# A helical minibinder for a NIPSNAP domain protein

The target, a NIPSNAP domain-containing protein from Hyphomicrobiales, poses a problem of mixed chemistry. Its site combines aromatic and aliphatic side chains, which favor burial, with charged groups and exposed backbone, which need polar partners once water is displaced. A 65-residue, four-helix binder has to accommodate both.

Target sequence: MMLLRVMIVLLAMTGFARAQAVWVDYAWSVEPAQENRFFAAVDKFTNSDVFKTFEGRMLINAHAANGTAPQNFSFAVVYEDLATWEATQANLNGTADWDRFRKALSASGTLVSETVYTHVAGWGEINNERFSWEGAAARVSDPANYVSRLTRLMNSNIMQDFPGSIDVWRVTAGGTPGVSHIVVFGGNSWSELESYRAELGKNADFRAAIAGMAKVRTLLGATWTTTAGSYGSLDLNSVR

Starting binder: MAERFRELLRQLEEARENGSSLQDFVKIVRELRELIRAFSGNSYAAFFASLYGIDDADEYFKLLF

Computed backbone of the complex, before any changes:
């Protein structure tokens, strides 16, 4: 009995000591006339031998709505942890396939920004192939309080029928000045997500929860994106 | 505007169901992006509030988590 409890704690500690998932987002601006060239380079790279060793998930997300921002595509590249990202870079560096890919992207598009996010919390289920996304960028003044409030809301009966996914990511590096976090909603369509949001807006307890979160974060912007291509073996649900 | 927006969403869903090429899929998203920008003047909250029957754009924005 005592030995089993010690073993369970040690296993939980080593499992819980696992570093948090990392999302590296590469935002690109691609002129319509260059899109075929740009995505032909992606197709060639994702079919390369070096890509067969990729241990993450790369989503190509097309931006439908992002204000005046110049990017129309993002590569959302998710890794189980930072060490996996470092190992991936070591495997890619110096290979002809990687060098050819980078040159082809740069010849056909403009890299707008690079952001490193660290996973904080998530709920619901993700379709790795087909989701549409809504991002809510925020400046969070009290991260622990914010996450606690959001966790309480997501575990409440109010959210029991939510039809998609919600994940909180913290900006670790890069990104837009003033943005500390992004909340990402995923679903089978923007229409489904927005219909649910409209119904939540009629619920007084939901509105009170949102008002409480407003004490510890400021919303800075929102985006709509949708996954046009999905590559790799990592199940995004395993990130939680 | 709302009619064309809904038609483009239908085309996008059909393209996904039919397994359209990445290039064909992104062309539909580009049309959506151009439509949203032309209508909203980059005020997406007002566009989506109107589309989903929310009277106040600030109220729509407050419903984000």
């Amino acid at each position: 009995m005592m030995l089993l409890r010690v073993m369970i704690v040690l296993l939980a500690m080593t499992g819980f000591a696992r570093a948090q998932a990392v999302w590296v987002d590469y935002a690109w601006s691609v002129e319509p006339a260059q899109e075929n060239r740009f995505f032909a380079a992606v197709d060639k790279f994702t079919n390369s031998d070096v890509f067969k060793t990729f241990e993450g998930r790369m989503l190509i997300n097309a931006h439908a709505a992002n204000g005046t921002a110049p990017q129309n595509f993002s590569f959302a590249v998710v890794y189980e942890d930072l060490a996996t990202w470092e190992a991936t870079q070591a495997n890619l560096n110096g290979t002809a396939d990687w060098d050819r890919f980078r040159k082809a992207l740069s010849a056909s598009g403009t890299l707008v920004s690079e952001t490193v996010y660290t996973h904080v919390a998530g709920w619901g289920e993700i379709n790795n192939e087909r989701f549409s996304w809504e991002g809510a960028a925020a400046r969070v003044s009290d991260p622990a309080n914010y996450v606690s409030r959001l966790t309480r809301l997501m575990n409440s009966n109010i959210m029991q029928d939510f039809p998609g996914s919600i994940d909180v990511w913290r900006v670790t590096a890069g990104g837009t000045p003033g943005v500390s976090h992004i909340v990402v909603f995923g679903g089978n369509s923007w229409s489904e997500l927005e219909s649910y949001r409209a119904e939540l807006g009629k619920n007084a307890d939901f509105r009170a929860a949102i008002a409480g979160m407003a004490k510890v974060r400021t919303l800075l912007g929102a985006t709509w994106t949708t996954t046009a291509g999905s590559y790799g073996s990592l199940d995004l649900n395993s990130v939680r | 505007m709302a009619e064309r927006f809904r038609e483009l969403l239908r085309q996008l869903e059909e393209a996904r169901e039919n397994g359209s090429s990445l290039q064909d899929f992104v062309k539909i998203v580009r049309e959506l992006r151009e439509l949203i920008r032309a209508f909203s003047g980059n005020s997406y909250a007002a566009f989506f509030a109107s589309l989903y029957g929310i009277d106040d754009a600030d109220e729509y924005f407050k419903l984000l988590f």

All structures and binding outcomes here are computed predictions, and none is an experimental measurement. Each design carries two replacements in the binder and is compared with the working design, the best one up to that point.

## The loop after helix 2 and the start of helix 3

The first design combines Asn42 to Ser with Tyr44 to Phe, and computed binding stays about level. Ser42 gives up the asparagine's contact with target Gly67 and Thr68. Phe44 still rests on target Ala65 but no longer on Asn66 or Gly67. These loop contacts appear dispensable, and the starting binder remains the working design.

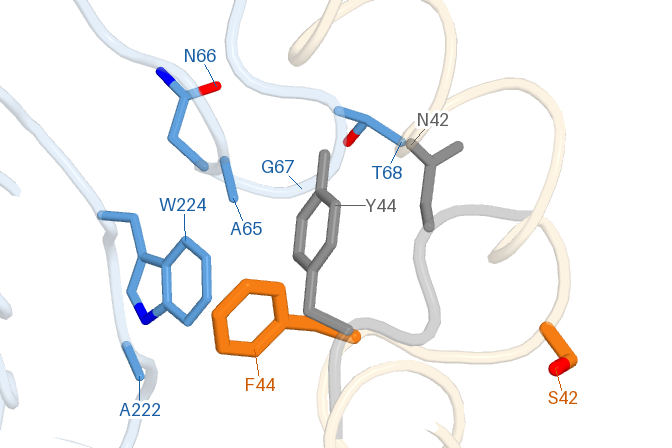
Tyr44 to Phe and Asn42 to Ser near target Ala65 to Thr68, with old side chains in gray, new ones in orange and target residues in blue. Throughout, dashed lines are the polar contacts of just the one model drawn; the text goes by what most predictions agree on, which may be fewer bonds.

## Helices 1 and 2 and the surrounding contacts

With Leu9 to Glu in helix 1 and Leu22 to Ile in helix 2, computed binding goes up. Leu9 only lies against target Trp190, whereas Glu9 also hydrogen-bonds to the backbone of Trp190 and Ser191 and to the Ser191 side chain. These residues begin a target helix, where free backbone NH groups suit a carboxylate. Ile22 keeps target Phe39 and Ala228 and adds Gly229 and Tyr231. Either replacement could be responsible, and both enter the working design.

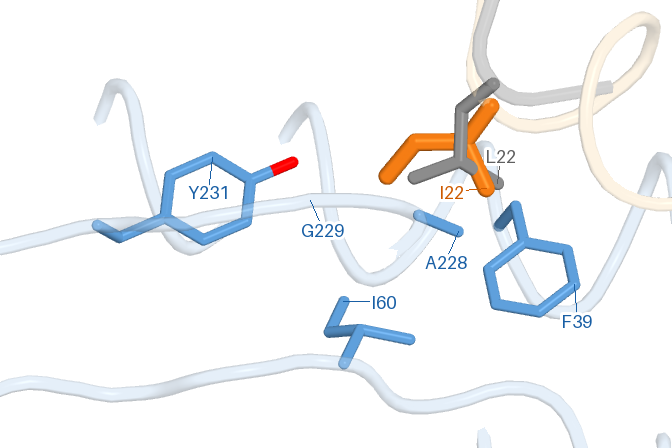
Leu22 to Ile beside target Phe39, Ala228, Gly229 and Tyr231.

Returning Ile22 to Leu, together with Leu63 to Tyr in helix 4, has a negative predicted effect. Leu22 loses target Gly229 and Tyr231. Tyr63 retains the leucine's partners and adds hydrogen bonds to target Arg197 and Arg207. The lost packing is a plausible cause, although the bulkier tyrosine may also carry a cost. Neither replacement is kept.

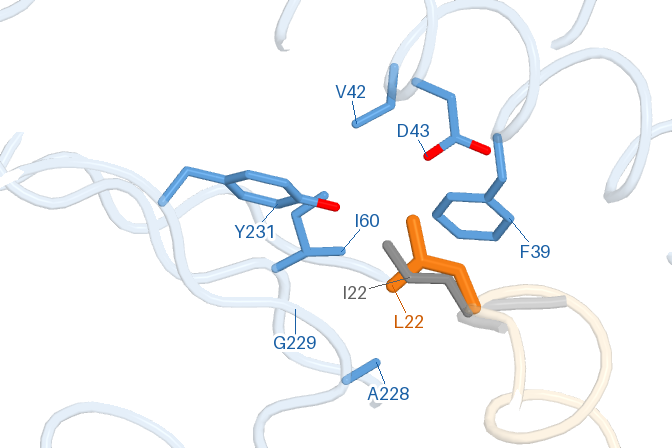
Ile22 to Leu beside target Phe39, Ala228, Gly229 and Tyr231.

Gln23 to Tyr in helix 2, paired with Tyr44 to Gln, is predicted to bind about as well as the working design. Tyr23 adds hydrogen bonds to target Asp43 and the Ala40 backbone. Gln44 trades contact with target Trp224 for a backbone hydrogen bond at Ala222. The new bonds may only repay the cost of removing water, and the pair is set aside.

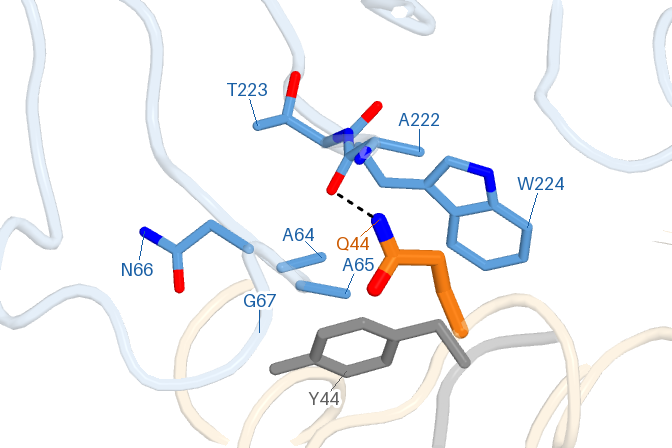
Tyr44 to Gln near target Ala65, Ala222 and Trp224.

A design with Glu9 to Asp and, in helix 2, Leu32 to Met is predicted to bind worse and is dropped. Asp9 still bonds to the side chain of target Ser191 but loses the backbone bonds and the packing at Trp190 and Ser191. Met32 meets Trp190 as leucine does. Aspartate preserves the charge, so its shorter reach is the likelier explanation.

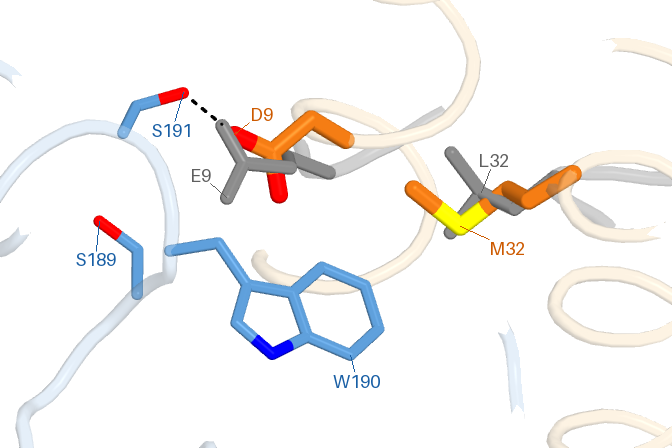
Glu9 to Asp and Leu32 to Met beside target Ser189, Trp190 and Ser191.

## Helices 3 and 4, the tail and the flanking polar residues

Tyr52 to Phe in helix 3 and Asp58 to Glu in helix 4 have a neutral predicted effect. Without the hydroxyl, Phe52 cannot bond to the backbone of target Ser191, but its ring stays on Glu194 and Ser195. Neither acid at position 58 engages the target steadily. The working design is unchanged.

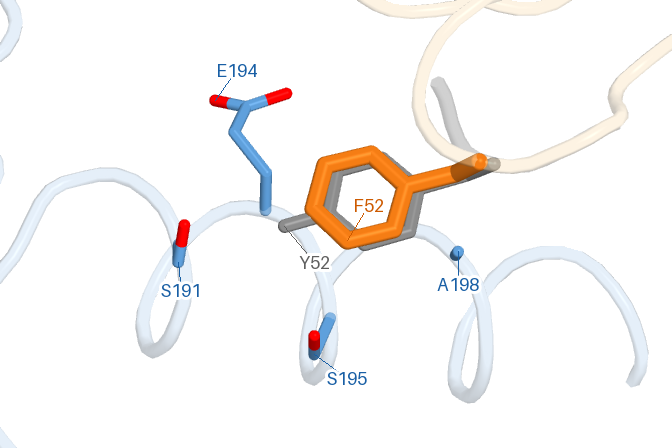
Tyr52 to Phe against target Ser191, Glu194, Ser195 and Ala198.

Computed binding also holds steady with Arg37 to Asn in helix 2 and Leu64 to Met in the tail. Asn37 loses the arginine's bond to the backbone of target Gly67, while the flexible Met64 extends its packing to target Phe185 and Arg197. The changes may offset each other or both be minor, and neither is adopted.

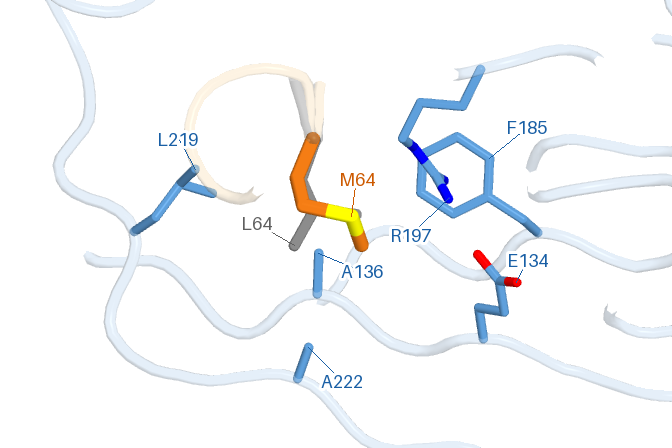
Leu64 to Met among target Ala136, Phe185, Arg197 and Leu219.

Tyr44 to Asn with Tyr60 to Phe in helix 4 makes little predicted difference. Asn44 keeps target Ala65 and Trp224 and bonds to the Ala222 backbone. Phe60 loses its hydrogen bonds to target Glu194 but preserves the ring's packing there and on Arg197 and Ala198, which may matter more. The working design stands.

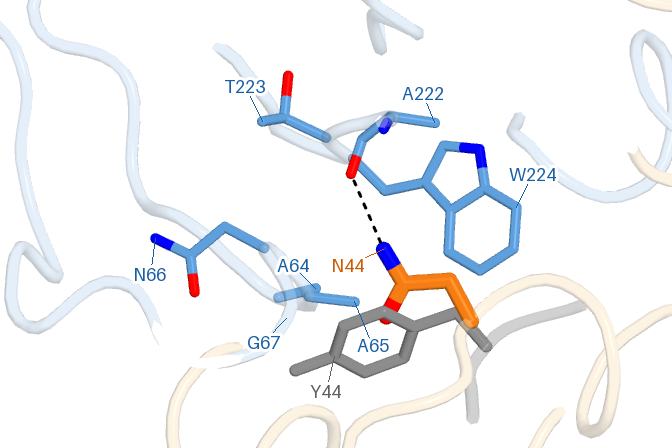
Tyr44 to Asn near target Ala65, Ala222 and Trp224.

The next design combines Arg16 to Lys in helix 1 with Tyr52 to Phe, leaving computed binding about the same. Lys16 retains bonds to target Arg130 and Thr226, loses those to the Phe131 and Thr227 backbone, and gains Ser132. Phe52 again lacks the bond to target Ser191. Either cationic donor seems adequate at position 16, and the pair is not retained.

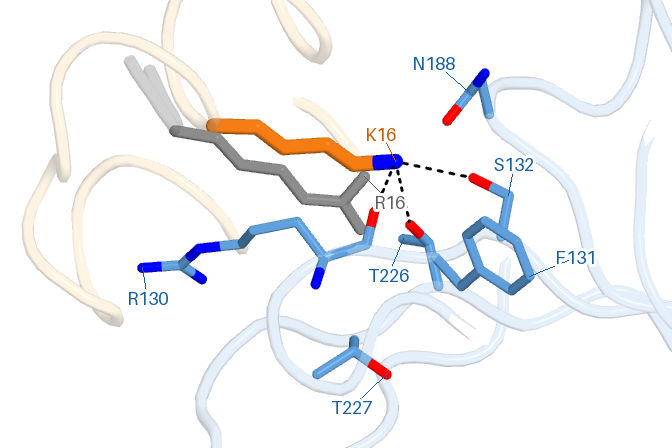
Arg16 to Lys near target Arg130, Ser132, Thr226 and Thr227.

## Helix 2, its adjoining loop and neighboring helices

Computed binding goes down with Arg30 to Val in helix 2 and Asn42 to Pro. Arg30 forms a salt bridge with target Glu35 and lies against Pro32, whereas the short, uncharged valine only grazes Glu35. Pro42 keeps target Gly67 and Thr68. The missing salt bridge is the clearest suspect, though proline could also strain the loop. Both are discarded.

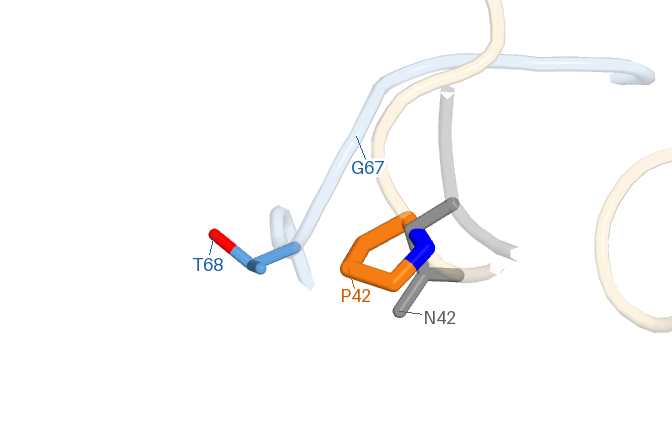
Asn42 to Pro beside target Gly67 and Thr68.

Arg6 to Phe in helix 1 and Tyr44 to Pro give a design predicted to bind better. Arg6 has no lasting partner, while Phe6 settles against target Ser191. Pro44 maintains contact with target Ala65 and Trp224, and its rigid ring may stabilize the start of helix 3. Their contributions cannot be separated, and both join the working design.

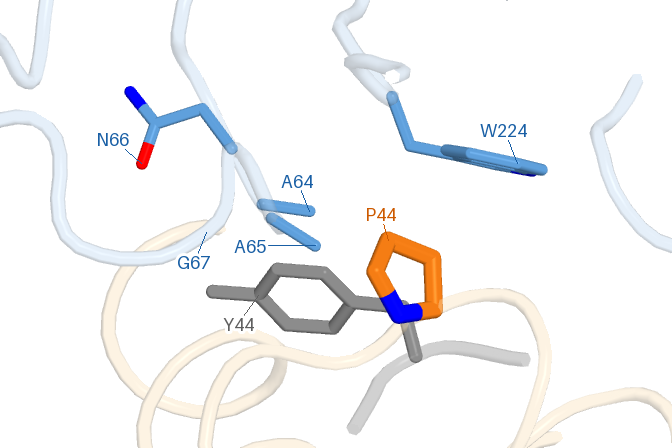
Tyr44 to Pro beside target Ala65 and Trp224.

For Arg33 to Tyr in helix 2 with Phe61 to Tyr in helix 4, the predicted effect is negligible. Tyr33 stays on target Ala64 but loses the bond to the His63 backbone. Tyr61 remains on target Leu219 and exchanges packing on Gly221 for a bond to its backbone. This looks like an even trade, and neither is carried forward.

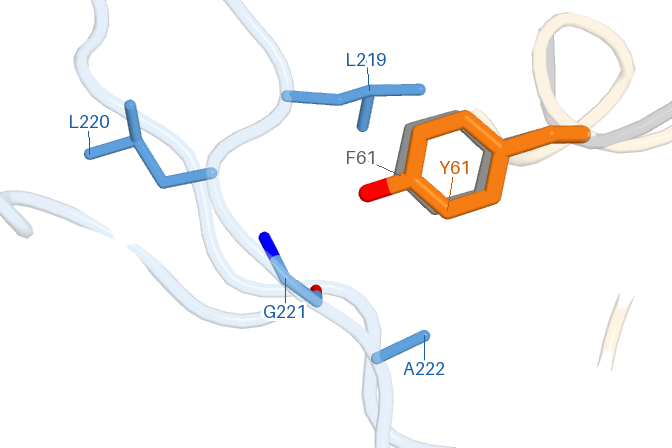
Phe61 to Tyr near target Leu219 and Gly221.

Leu32 to Ile with Asn42 to Asp has a positive predicted effect, and this becomes the working design. Ile32 meets target Trp190 just as leucine does, and Asp42 touches target Thr68 as well as Gly67. Such small contact changes do not clearly explain the gain.

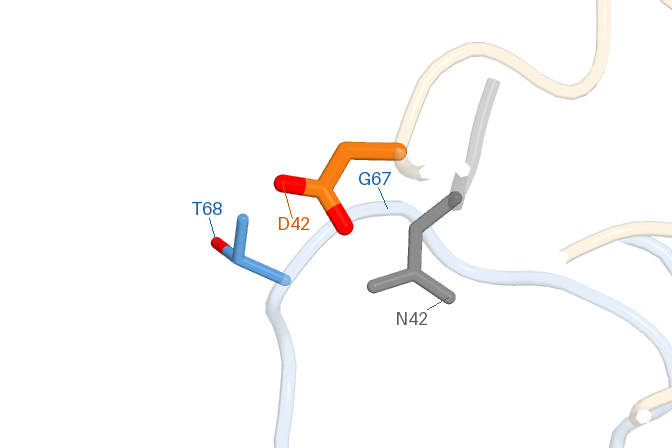
Asn42 to Asp beside target Gly67 and Thr68.

## Polar contacts along helices 1, 2 and 4

Arg16 to Lys, now with Lys62 to Glu in helix 4, leaves computed binding essentially unchanged. Lys16 again swaps the backbone of target Thr227 for Ser132. Lys62 only brushes the target, whereas Glu62 forms a salt bridge and a backbone hydrogen bond with its Arg217. The added charge pairing brings no net predicted benefit, so the working design stays.

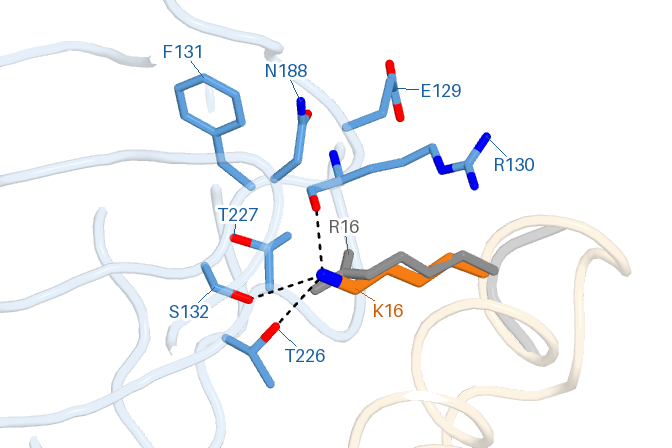
Arg16 to Lys near target Arg130, Ser132, Thr226 and Thr227.

With Glu9 to Pro and Gln23 to Asn, the design is predicted to bind far worse and is rejected. Asn23 keeps target Asn36, but Pro9 loses all steady contact at target Ser189 to Ser191. Binder Phe5 and Phe6 also leave that patch. Proline probably both removes the hydrogen-bonding anchor and distorts helix 1.

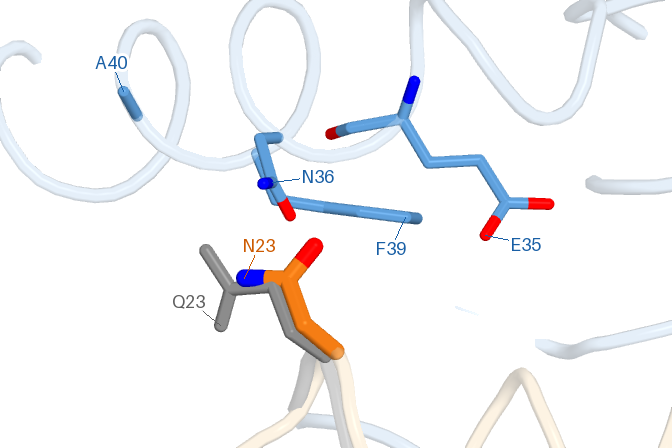
Gln23 to Asn near target Glu35, Asn36 and Phe39.

## What the predictions favor

The best design differs from the start by Phe6, Glu9, Ile22, Ile32, Asp42 and Pro44. It is predicted to bind far better, with a confidently modelled interface.

Final binder: MAERFFELERQLEEARENGSSIQDFVKIVREIRELIRAFSGDSPAAFFASLYGIDDADEYFKLLF

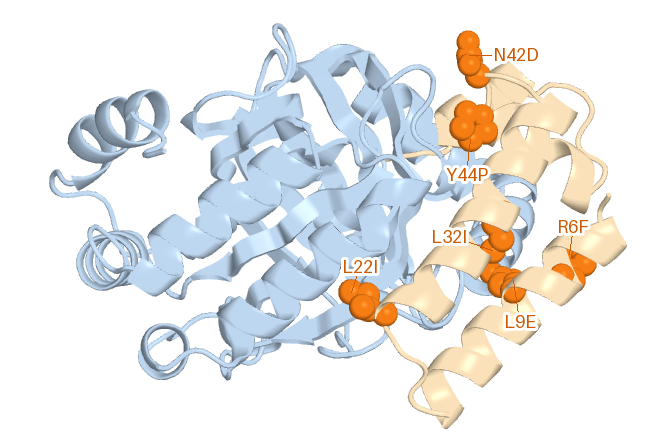
The final complex, with the target in pale blue, the binder in pale orange and side chains that differ from the start as orange spheres.

The predictions favor a glutamate at binder position 9, long enough to reach the backbone of target Trp190 and Ser191, surrounded by hydrophobic Phe5, Phe6, Leu12 and Ile32. On helix 2, they favor Ile22 against target Phe39 and Arg30 opposite Glu35. Binder Phe65 sits in a hydrophobic target pocket that includes Leu150, Phe185 and Phe206, although no replacement tests it.

Position 16 accepts arginine or lysine, positions 52 and 60 accept tyrosine or phenylalanine, and position 44 tolerates varied side chains, with proline in the best design. Extra polar bonds at the margins bring no evident predicted gain. With the caveat that every replacement comes paired with another, the predictions argue against shortening Glu9, putting proline within helix 1, or giving up the salt bridge at position 30.